Interviewer: The target is a DUF6514 family protein from Dysosmobacter: MEKSLAGIAWCKGNPVHYYLLTEELENELKLYGVSVSYLGETAQTRGLTLSYQGAMRLLDLLRRGTVTPVTACDVVMDWLLDQD

The starting nanobody, numbered sequentially along its chain, is: QVQLQESGGGLVQAGGSLRLSCATSTHLSRISHMAWFRQAPGKEREFVAVLQLSKGNTDYANSVKNRFTISRDNAKNTVYLQMNSLKPEDTAVYYCAADTGKSGFFFIPLLDNWGQGTQVTVSS

Computed backbone of the complex, before any changes:
């Protein structure tokens, strides 16, 4: 599994880091997830989507809202429920 | 679009210092973030430092914290990377990048303003 820095926001002057998680599947398909880190805390959700663009939109949503690990799971769940 | 020109790279002994410059073709007030990345041979490009120009917030990769400092000179439309206590592991081509988005948030996948790079080589 690979983890790449995708974005940075600042909450109370401290950086919040947003990562793309990439898992390689058989047949060269890739499965994408997200990770959020702030003040030594990390929340991650692996295996969210096969869509790179979907994962990027989710990362941008998390970043624009300055979502921290505490709230990240709720935001990811709301995003998943709106995928239609 | 914004044109970026890096300078200040070179060969330096381990423990030494260099200052990289990134001159921009536009006034810094039109740029939301300036960042430095680096790429060593055979490796992927990695984040080094970012400066949020509106509020002065900064962030650094863990490998360079307390050794590197990003700063700016508005009069010269230039951003700097002061690199101290250099190690052979810092050897790379260093790139500056500009985010001209109109938000205070830095999003790497949308970066499309890059310099051509300047080589830094740290000998042991």
């Amino acid at each position: 599994m690979e983890k790449s820095l995708a974005g940075i926001a600042w909450c109370k002057g401290n950086p919040v880091h947003y990562y793309l998680l990439t898992e390689e599947l058989e047949n060269e398909l890739k499965l994408y997830g997200v990770s959020v880190s702030y003040l030594g805390e990390t929340a991650q959700t692996r295996g969210l989507t096969l869509s790179y663009q979907g994962a990027m939109r989710l990362l941008d949503l998390l970043r624009r809202g300055t979502v921290t690990p505490v709230t990240a799971c709720d935001v990811v769940m709301d995003w998943l429920l709106d995928q239609d | 679009q914004v044109q970026l020109q890096e300078s200040g790279g070179g060969l330096v002994q381990a423990g030494g210092s260099l200052r990289l410059s990134c001159a921009t073709s536009t006034h810094l007030s039109r740029i939301s973030h300036m960042a430095w990345f680096r790429q060593a041979p055979g490796k992927e490009r990695e984040f080094v430092a970012v400066l949020q120009l509106s509020k002065g917030n900064t962030d650094y990769a863990n490998s360079v914290k307390n050794r590197f400092t990003i700063s700016r000179d508005n009069a010269k439309n230039t951003v700097y990377l002061q690199m101290n206590s250099l190690k052979p592991e810092d050897t790379a081509v260093y790139y500056c990048a500009a985010d001209t988005g109109k938000s205070g948030f830095f999003f790497i996948p949308l970066l499309d303003n890059w310099g051509q790079g300047t080589q830094v080589t740290v000998s042991s």

Designer: Every structure and outcome here comes from prediction rather than measurement.

Interviewer: What happens with Asp59 to Ile in the binder's CDR2? The aspartate touches the target's Ile8, Pro15 and His17, and hydrogen-bonds to the histidine.

Designer: It ranks far worse than the start, with no reliable placement on the target. Isoleucine has neither charge nor a hydrogen-bonding side chain, so the polar link to His17 probably matters.

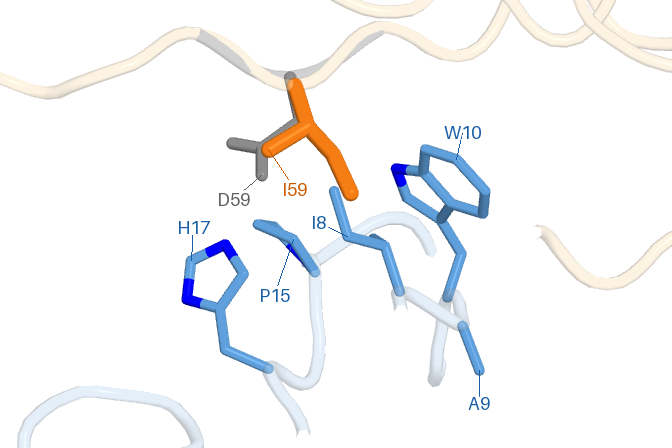
Asp59 to Ile, overlaid on the earlier pose near target Ile8, Trp10 and His17, with the old side chain gray, the new one orange and target residues blue. Dashes in these pictures mark polar contacts in a single prediction; only those that persist from model to model count as bonds in the text.

Interviewer: And Asp59 to Asn, together with Phe105 to Val in CDR3, where the ring lies against target Arg63?

Designer: This mutant also ranks far worse. Both new residues keep the old contacts, but the binder's Thr58 loses its backbone hydrogen bond to target Trp10. Either mutation could be responsible.

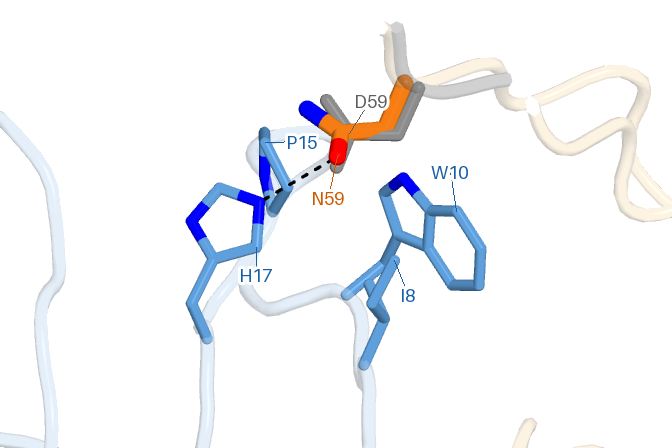
Asp59 to Asn beside target Ile8, Trp10, Pro15 and His17.

Interviewer: Next are Ser103 to Tyr and Phe107 to Asn, both in CDR3. The serine grazes target Arg63, while the phenylalanine rests on helix residues Leu59, Asp60 and Arg63.

Designer: The pair ranks better and becomes the current lead. Tyr103 reaches target Arg64, Asn107 hydrogen-bonds to Arg63, and the binder's Ile108 picks up target Gly7. This charged helix face may welcome polar groups, though the mutations share the credit.

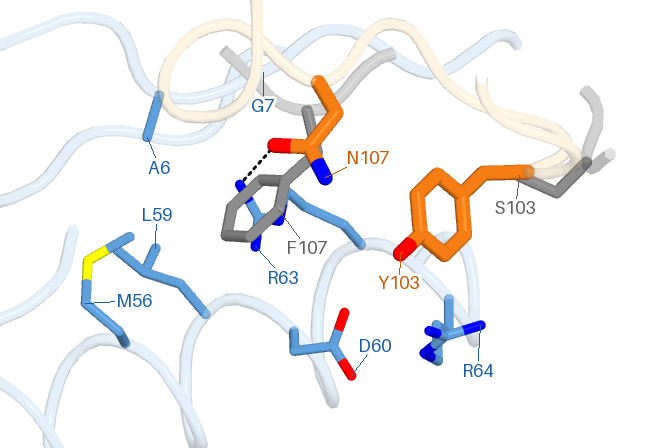
Phe107 to Asn and Ser103 to Tyr near target Leu59, Asp60, Arg63 and Arg64.

Interviewer: What about His33 to Val in CDR1 with Asn57 to Tyr in CDR2? Both original residues touch target Trp10.

Designer: That ranks far worse than the current lead. Tyr57 touches target Trp10 and Gly13, but Val33 has no lasting contact, and the binder's Asn107 and Ile108 lose their new interactions. Valine may be too short to reach the tryptophan, although the tyrosine could also be at fault.

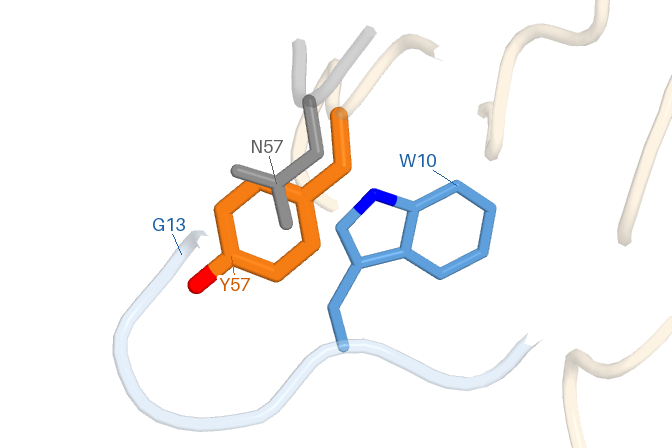
Asn57 to Tyr beside target Trp10 and Gly13.

Interviewer: Suppose we take Asn57 to Gly and Thr58 to Arg. The asparagine leans on target Trp10, and the threonine's backbone bonds to it.

Designer: The ranking is far worse. Arg58 keeps the backbone bond and the binder's Phe106 gains contact with Trp10, but Gly57 hardly reaches it, and binder Ile108 leaves target Gly7. Removing side chain 57 may loosen the fit, or the added positive charge may interfere.

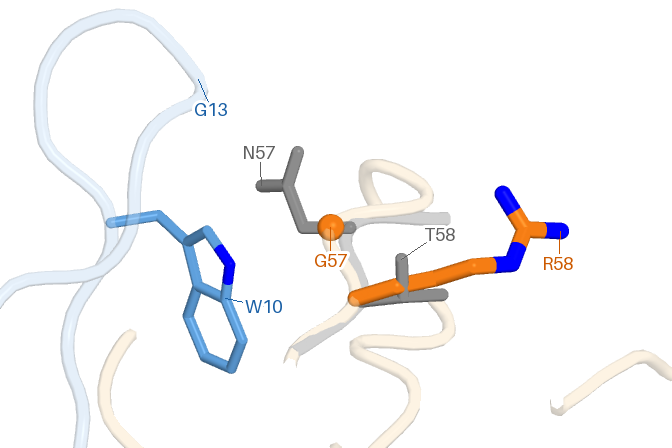
Thr58 to Arg and Asn57 to Gly near target Trp10 and Gly13.

Interviewer: How about Asp59 to His with Phe106 to Val? Asp59 bonds to target His17, while Phe106 in CDR3 lies against target Ile8 and pairs with it backbone to backbone.

Designer: They rank far worse, and the predicted docking is uncertain. Losing the aspartate may be enough, but valine's own effect is unresolved.

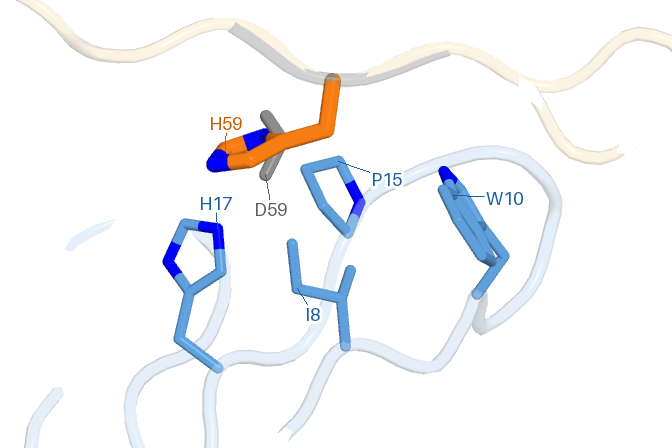
Asp59 to His, overlaid on the earlier pose near target Ile8, Pro15 and His17.

Interviewer: And Phe105 to Thr alone? In the current lead, that ring touches target Ala9, Arg63 and Arg64.

Designer: It ranks better and is carried forward. Thr105 keeps Ala9 and Arg63 and hydrogen-bonds to the arginine, while the binder's Asn107 gives up its own bond there but stays in contact. Binder Phe106 gains target Trp10, and Ile108 loses Gly7. A small side chain with a hydroxyl seems to suit Arg63 better than a ring.

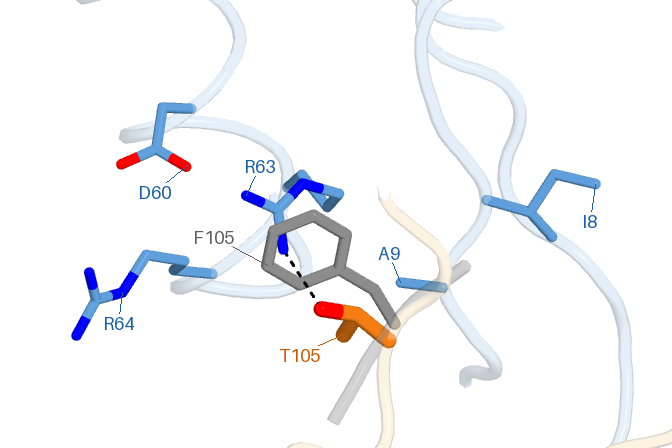
Phe105 to Thr near target Ala9, Arg63 and Arg64.

Interviewer: Take Val50 to Ile and Asn57 to Asp, in CDR2. Each starts out against target Trp10.

Designer: The result ranks far worse. Both still touch Trp10, but the binder's Gln52 and Phe106 lose it. Extra bulk or a new charge may upset the arrangement around the tryptophan.

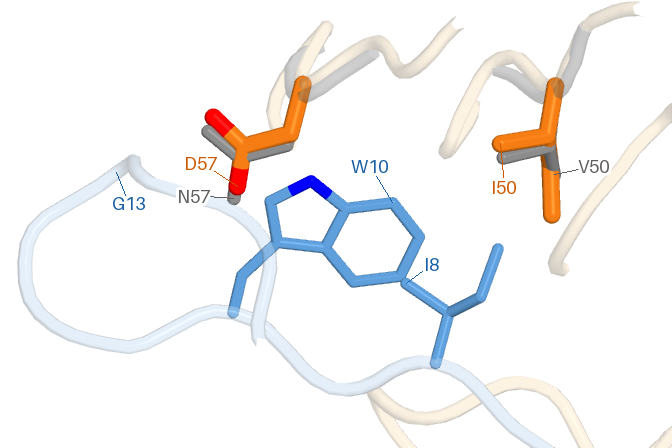
Val50 to Ile and Asn57 to Asp near target Ile8, Trp10 and Gly13.

Interviewer: What does Asn107 to Phe do? It restores the original residue where asparagine now touches target Arg63.

Designer: The reversal ranks worse, even though the ring spreads across target Ala6, Leu59, Asp60 and Arg63. Broader contact need not help: covering charged residues with a hydrophobic ring may cost them favorable interactions with water.

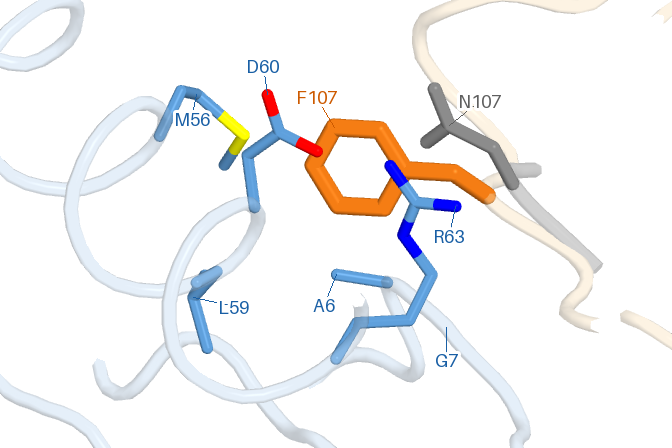
Asn107 to Phe near target Ala6, Leu59, Asp60 and Arg63.

Interviewer: Now Asp59 to Asn with Phe106 to Trp. Asp59 holds its bond to target His17, and Phe106 touches target Ile8 and Trp10.

Designer: This ranks far worse, without a dependable predicted complex. The larger ring might crowd the strand, but the missing aspartate could account for the drop too.

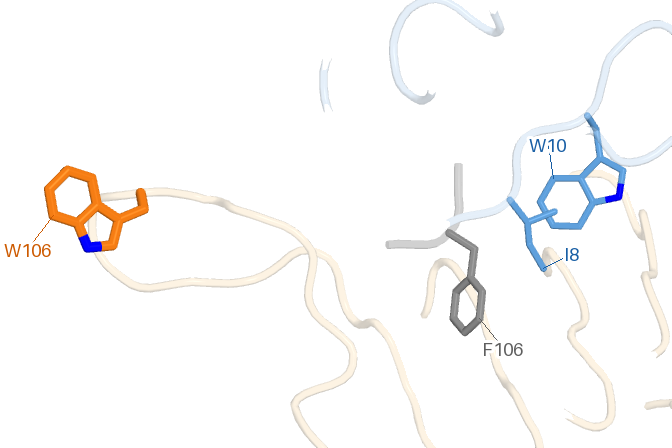
Phe106 to Trp, overlaid on the earlier pose near target Ile8 and Trp10.

Interviewer: And Thr105 to Val? The threonine touches target Ala9 and hydrogen-bonds to Arg63.

Designer: Valine ranks far worse. It touches target Ala9, Arg63 and Arg64, but cannot make the side-chain bond. The binder's Asn107 bonds to Arg63 again, and Phe106 loses target Trp10. Since valine and threonine are nearly the same shape, the hydroxyl is probably what counts.

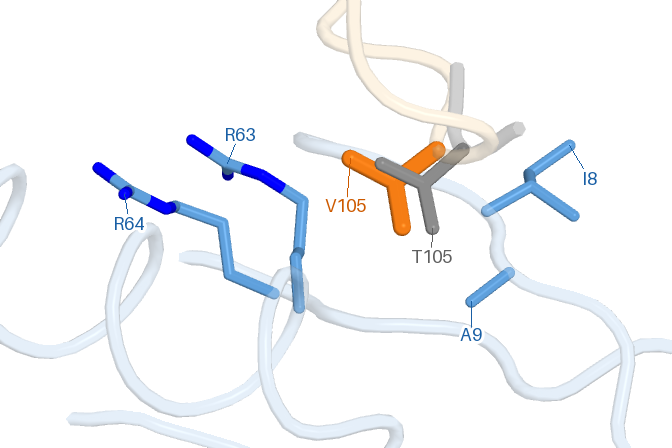
Thr105 to Val near target Ala9, Arg63 and Arg64.

Interviewer: What of Tyr103 to Arg with Asn107 to Pro? The tyrosine brushes target Arg64, and the asparagine sits against Arg63.

Designer: Together they rank far worse. The binder shifts, neither new residue keeps a stable contact, and its His33, Thr58 and Asp59 lose contacts with the target's strand. Arginine may be repelled by the target's arginines, and proline may distort CDR3.

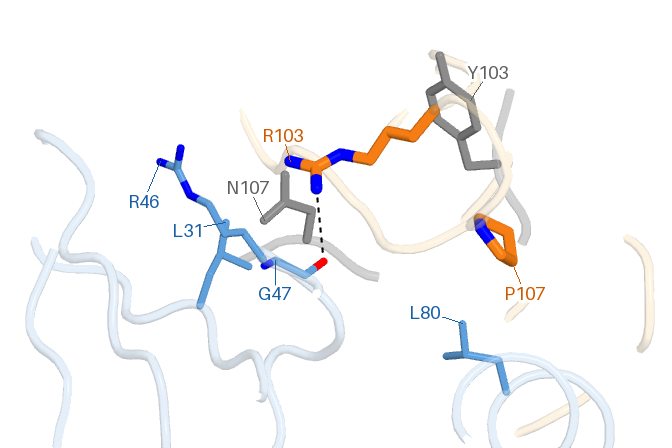
Asn107 to Pro and Tyr103 to Arg, with the old binder overlaid on the new pose, near target Leu31, Arg46, Gly47 and Leu80.

Interviewer: How does Thr58 to Ser fare, given that residue's backbone bond to target Trp10?

Designer: It ranks about the same, so the current lead stays. Ser58 only skims Trp10, but the binder's His33 now hydrogen-bonds to it and Asn57 reaches target Gly13. Binder Asp59 trades Ile8 for Trp10, which Phe106 releases. These changes appear to balance out.

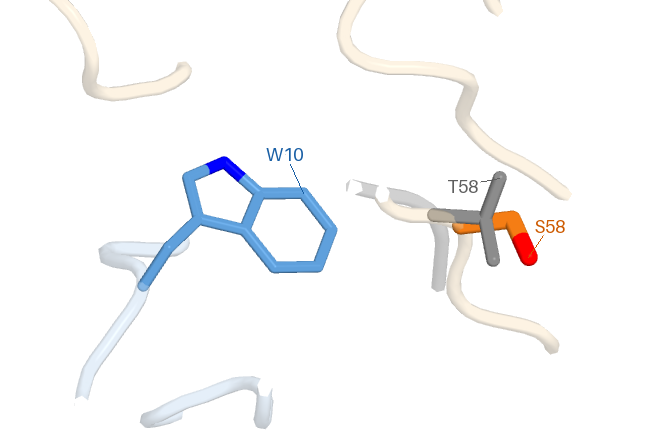
Thr58 to Ser beside target Trp10.

Interviewer: Consider Asp59 to Asn with Gly104 to Ser. Asp59 meets target Ile8, Pro15 and His17, while Gly104 in CDR3 just brushes Trp10.

Designer: That combination ranks far worse. Both positions keep their contacts, though binder Thr58 loses its bond to Trp10. The contacts explain little, since serine at 58 loses that bond harmlessly. The lost charge or glycine's lost flexibility may matter.

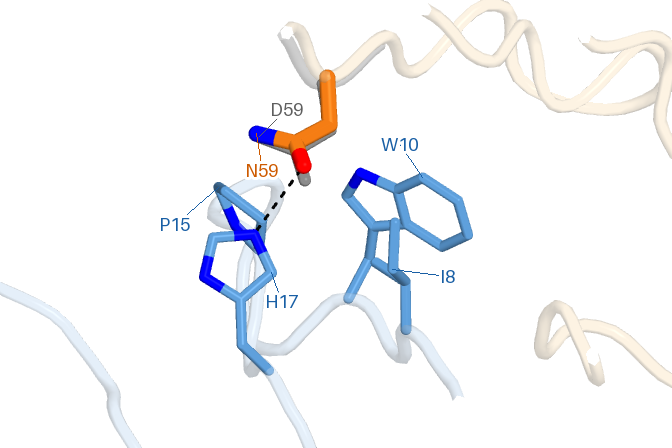
Asp59 to Asn near target Ile8, Trp10, Pro15 and His17.

Interviewer: And Asp59 to Tyr with Tyr103 to His? That replaces the partner of target His17 and a light contact with Arg64.

Designer: The mutant ranks far worse and has no trustworthy placement. This fits a need for a small acidic residue at 59, and leaves the effect of His103 unknown.

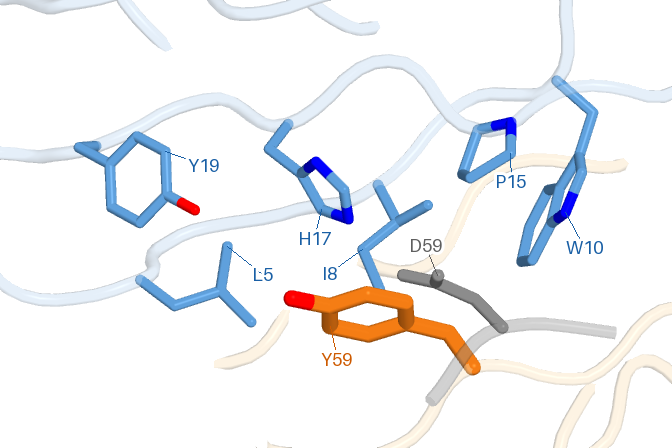
Asp59 to Tyr, overlaid on the earlier pose near target Ile8, Pro15, His17 and Tyr19.

Interviewer: What about Phe106 to Leu and Leu110 to Gly in CDR3? Phe106 pairs with target Ile8 and touches Trp10, while Leu110 has no regular target contact.

Designer: This one ranks better and takes over as the current lead. Leu106 keeps the backbone bond and contact with Ile8, and Gly110 stays off the target. The binder's His33 now bonds to Trp10, and Asn57 reaches Gly13. Thr58 loses its bond, and Asp59 moves toward Trp10, giving up Ile8 and some contact with His17 but keeping that hydrogen bond. A smaller side chain or a more flexible loop may improve the fit.

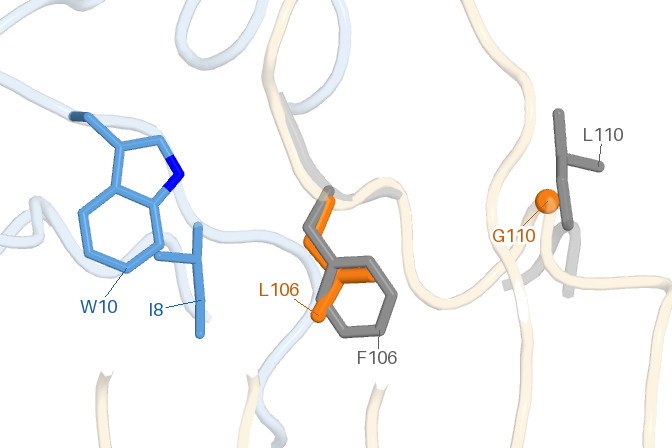
Phe106 to Leu and Leu110 to Gly, shown with target Ile8 and Trp10.

Interviewer: And Ile108 to Phe in CDR3? The isoleucine touches target Leu5 and Ala6 and pairs with the backbone of Ala6.

Designer: Phenylalanine ranks far worse. It touches target Leu5, Ala6 and Ile8, but the backbone bond disappears. The ring probably pushes the loop out of its strand pairing.

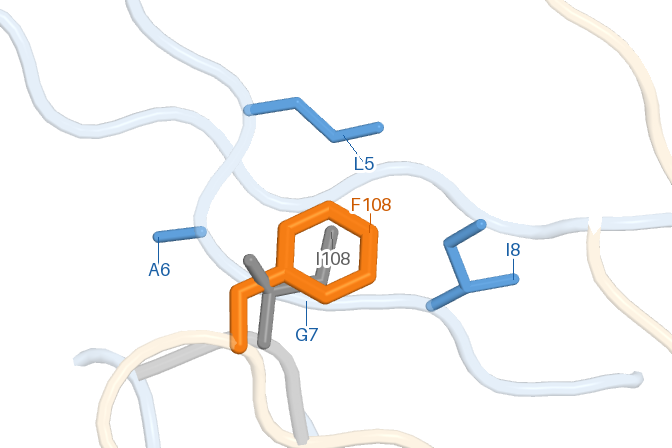
Ile108 to Phe near target Leu5, Ala6, Gly7 and Ile8.

Interviewer: Which design comes out on top?

Designer: The one with Ser103 to Tyr, Phe105 to Thr, Phe106 to Leu, Phe107 to Asn and Leu110 to Gly. It ranks far better than the start, and its interface is confidently predicted: QVQLQESGGGLVQAGGSLRLSCATSTHLSRISHMAWFRQAPGKEREFVAVLQLSKGNTDYANSVKNRFTISRDNAKNTVYLQMNSLKPEDTAVYYCAADTGKYGTLNIPGLDNWGQGTQVTVSS

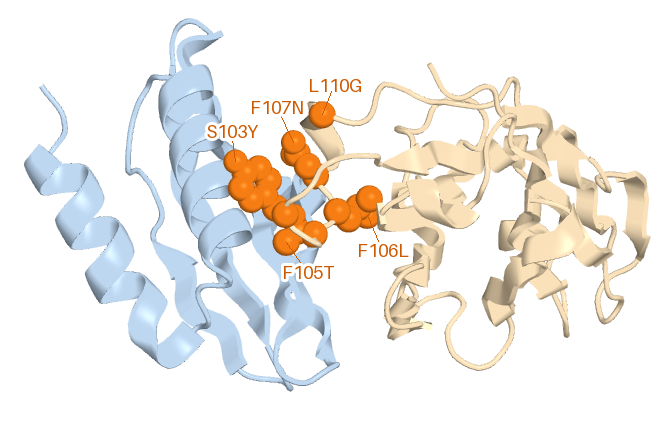
The whole final complex, with the target pale blue, the binder pale orange and side chains that differ from the start as orange spheres.

Interviewer: So what does this target want from a binder?

Designer: The predictions favor a CDR3 that pairs with the target's strand, with aliphatic Leu106 and Ile108 bonding through their backbones to Ile8 and Ala6. The binder's Pro109 covers target Ala6 and Met56, and framework Phe47 covers Leu5 and Ile8.

At the helix, they favor polar groups: Thr105 and Asn107 against target Arg63, and Tyr103, which hydrogen-bonds to Arg64 in the final model. They also favor keeping binder His33, Val50, Gln52 and Asn57 around target Trp10, although changes there come only in pairs, and keeping Asp59 opposite target His17.

The changes to avoid are replacing that aspartate, removing the hydroxyl at 105, and putting phenylalanine at 107 or 108, even where it touches more of the target.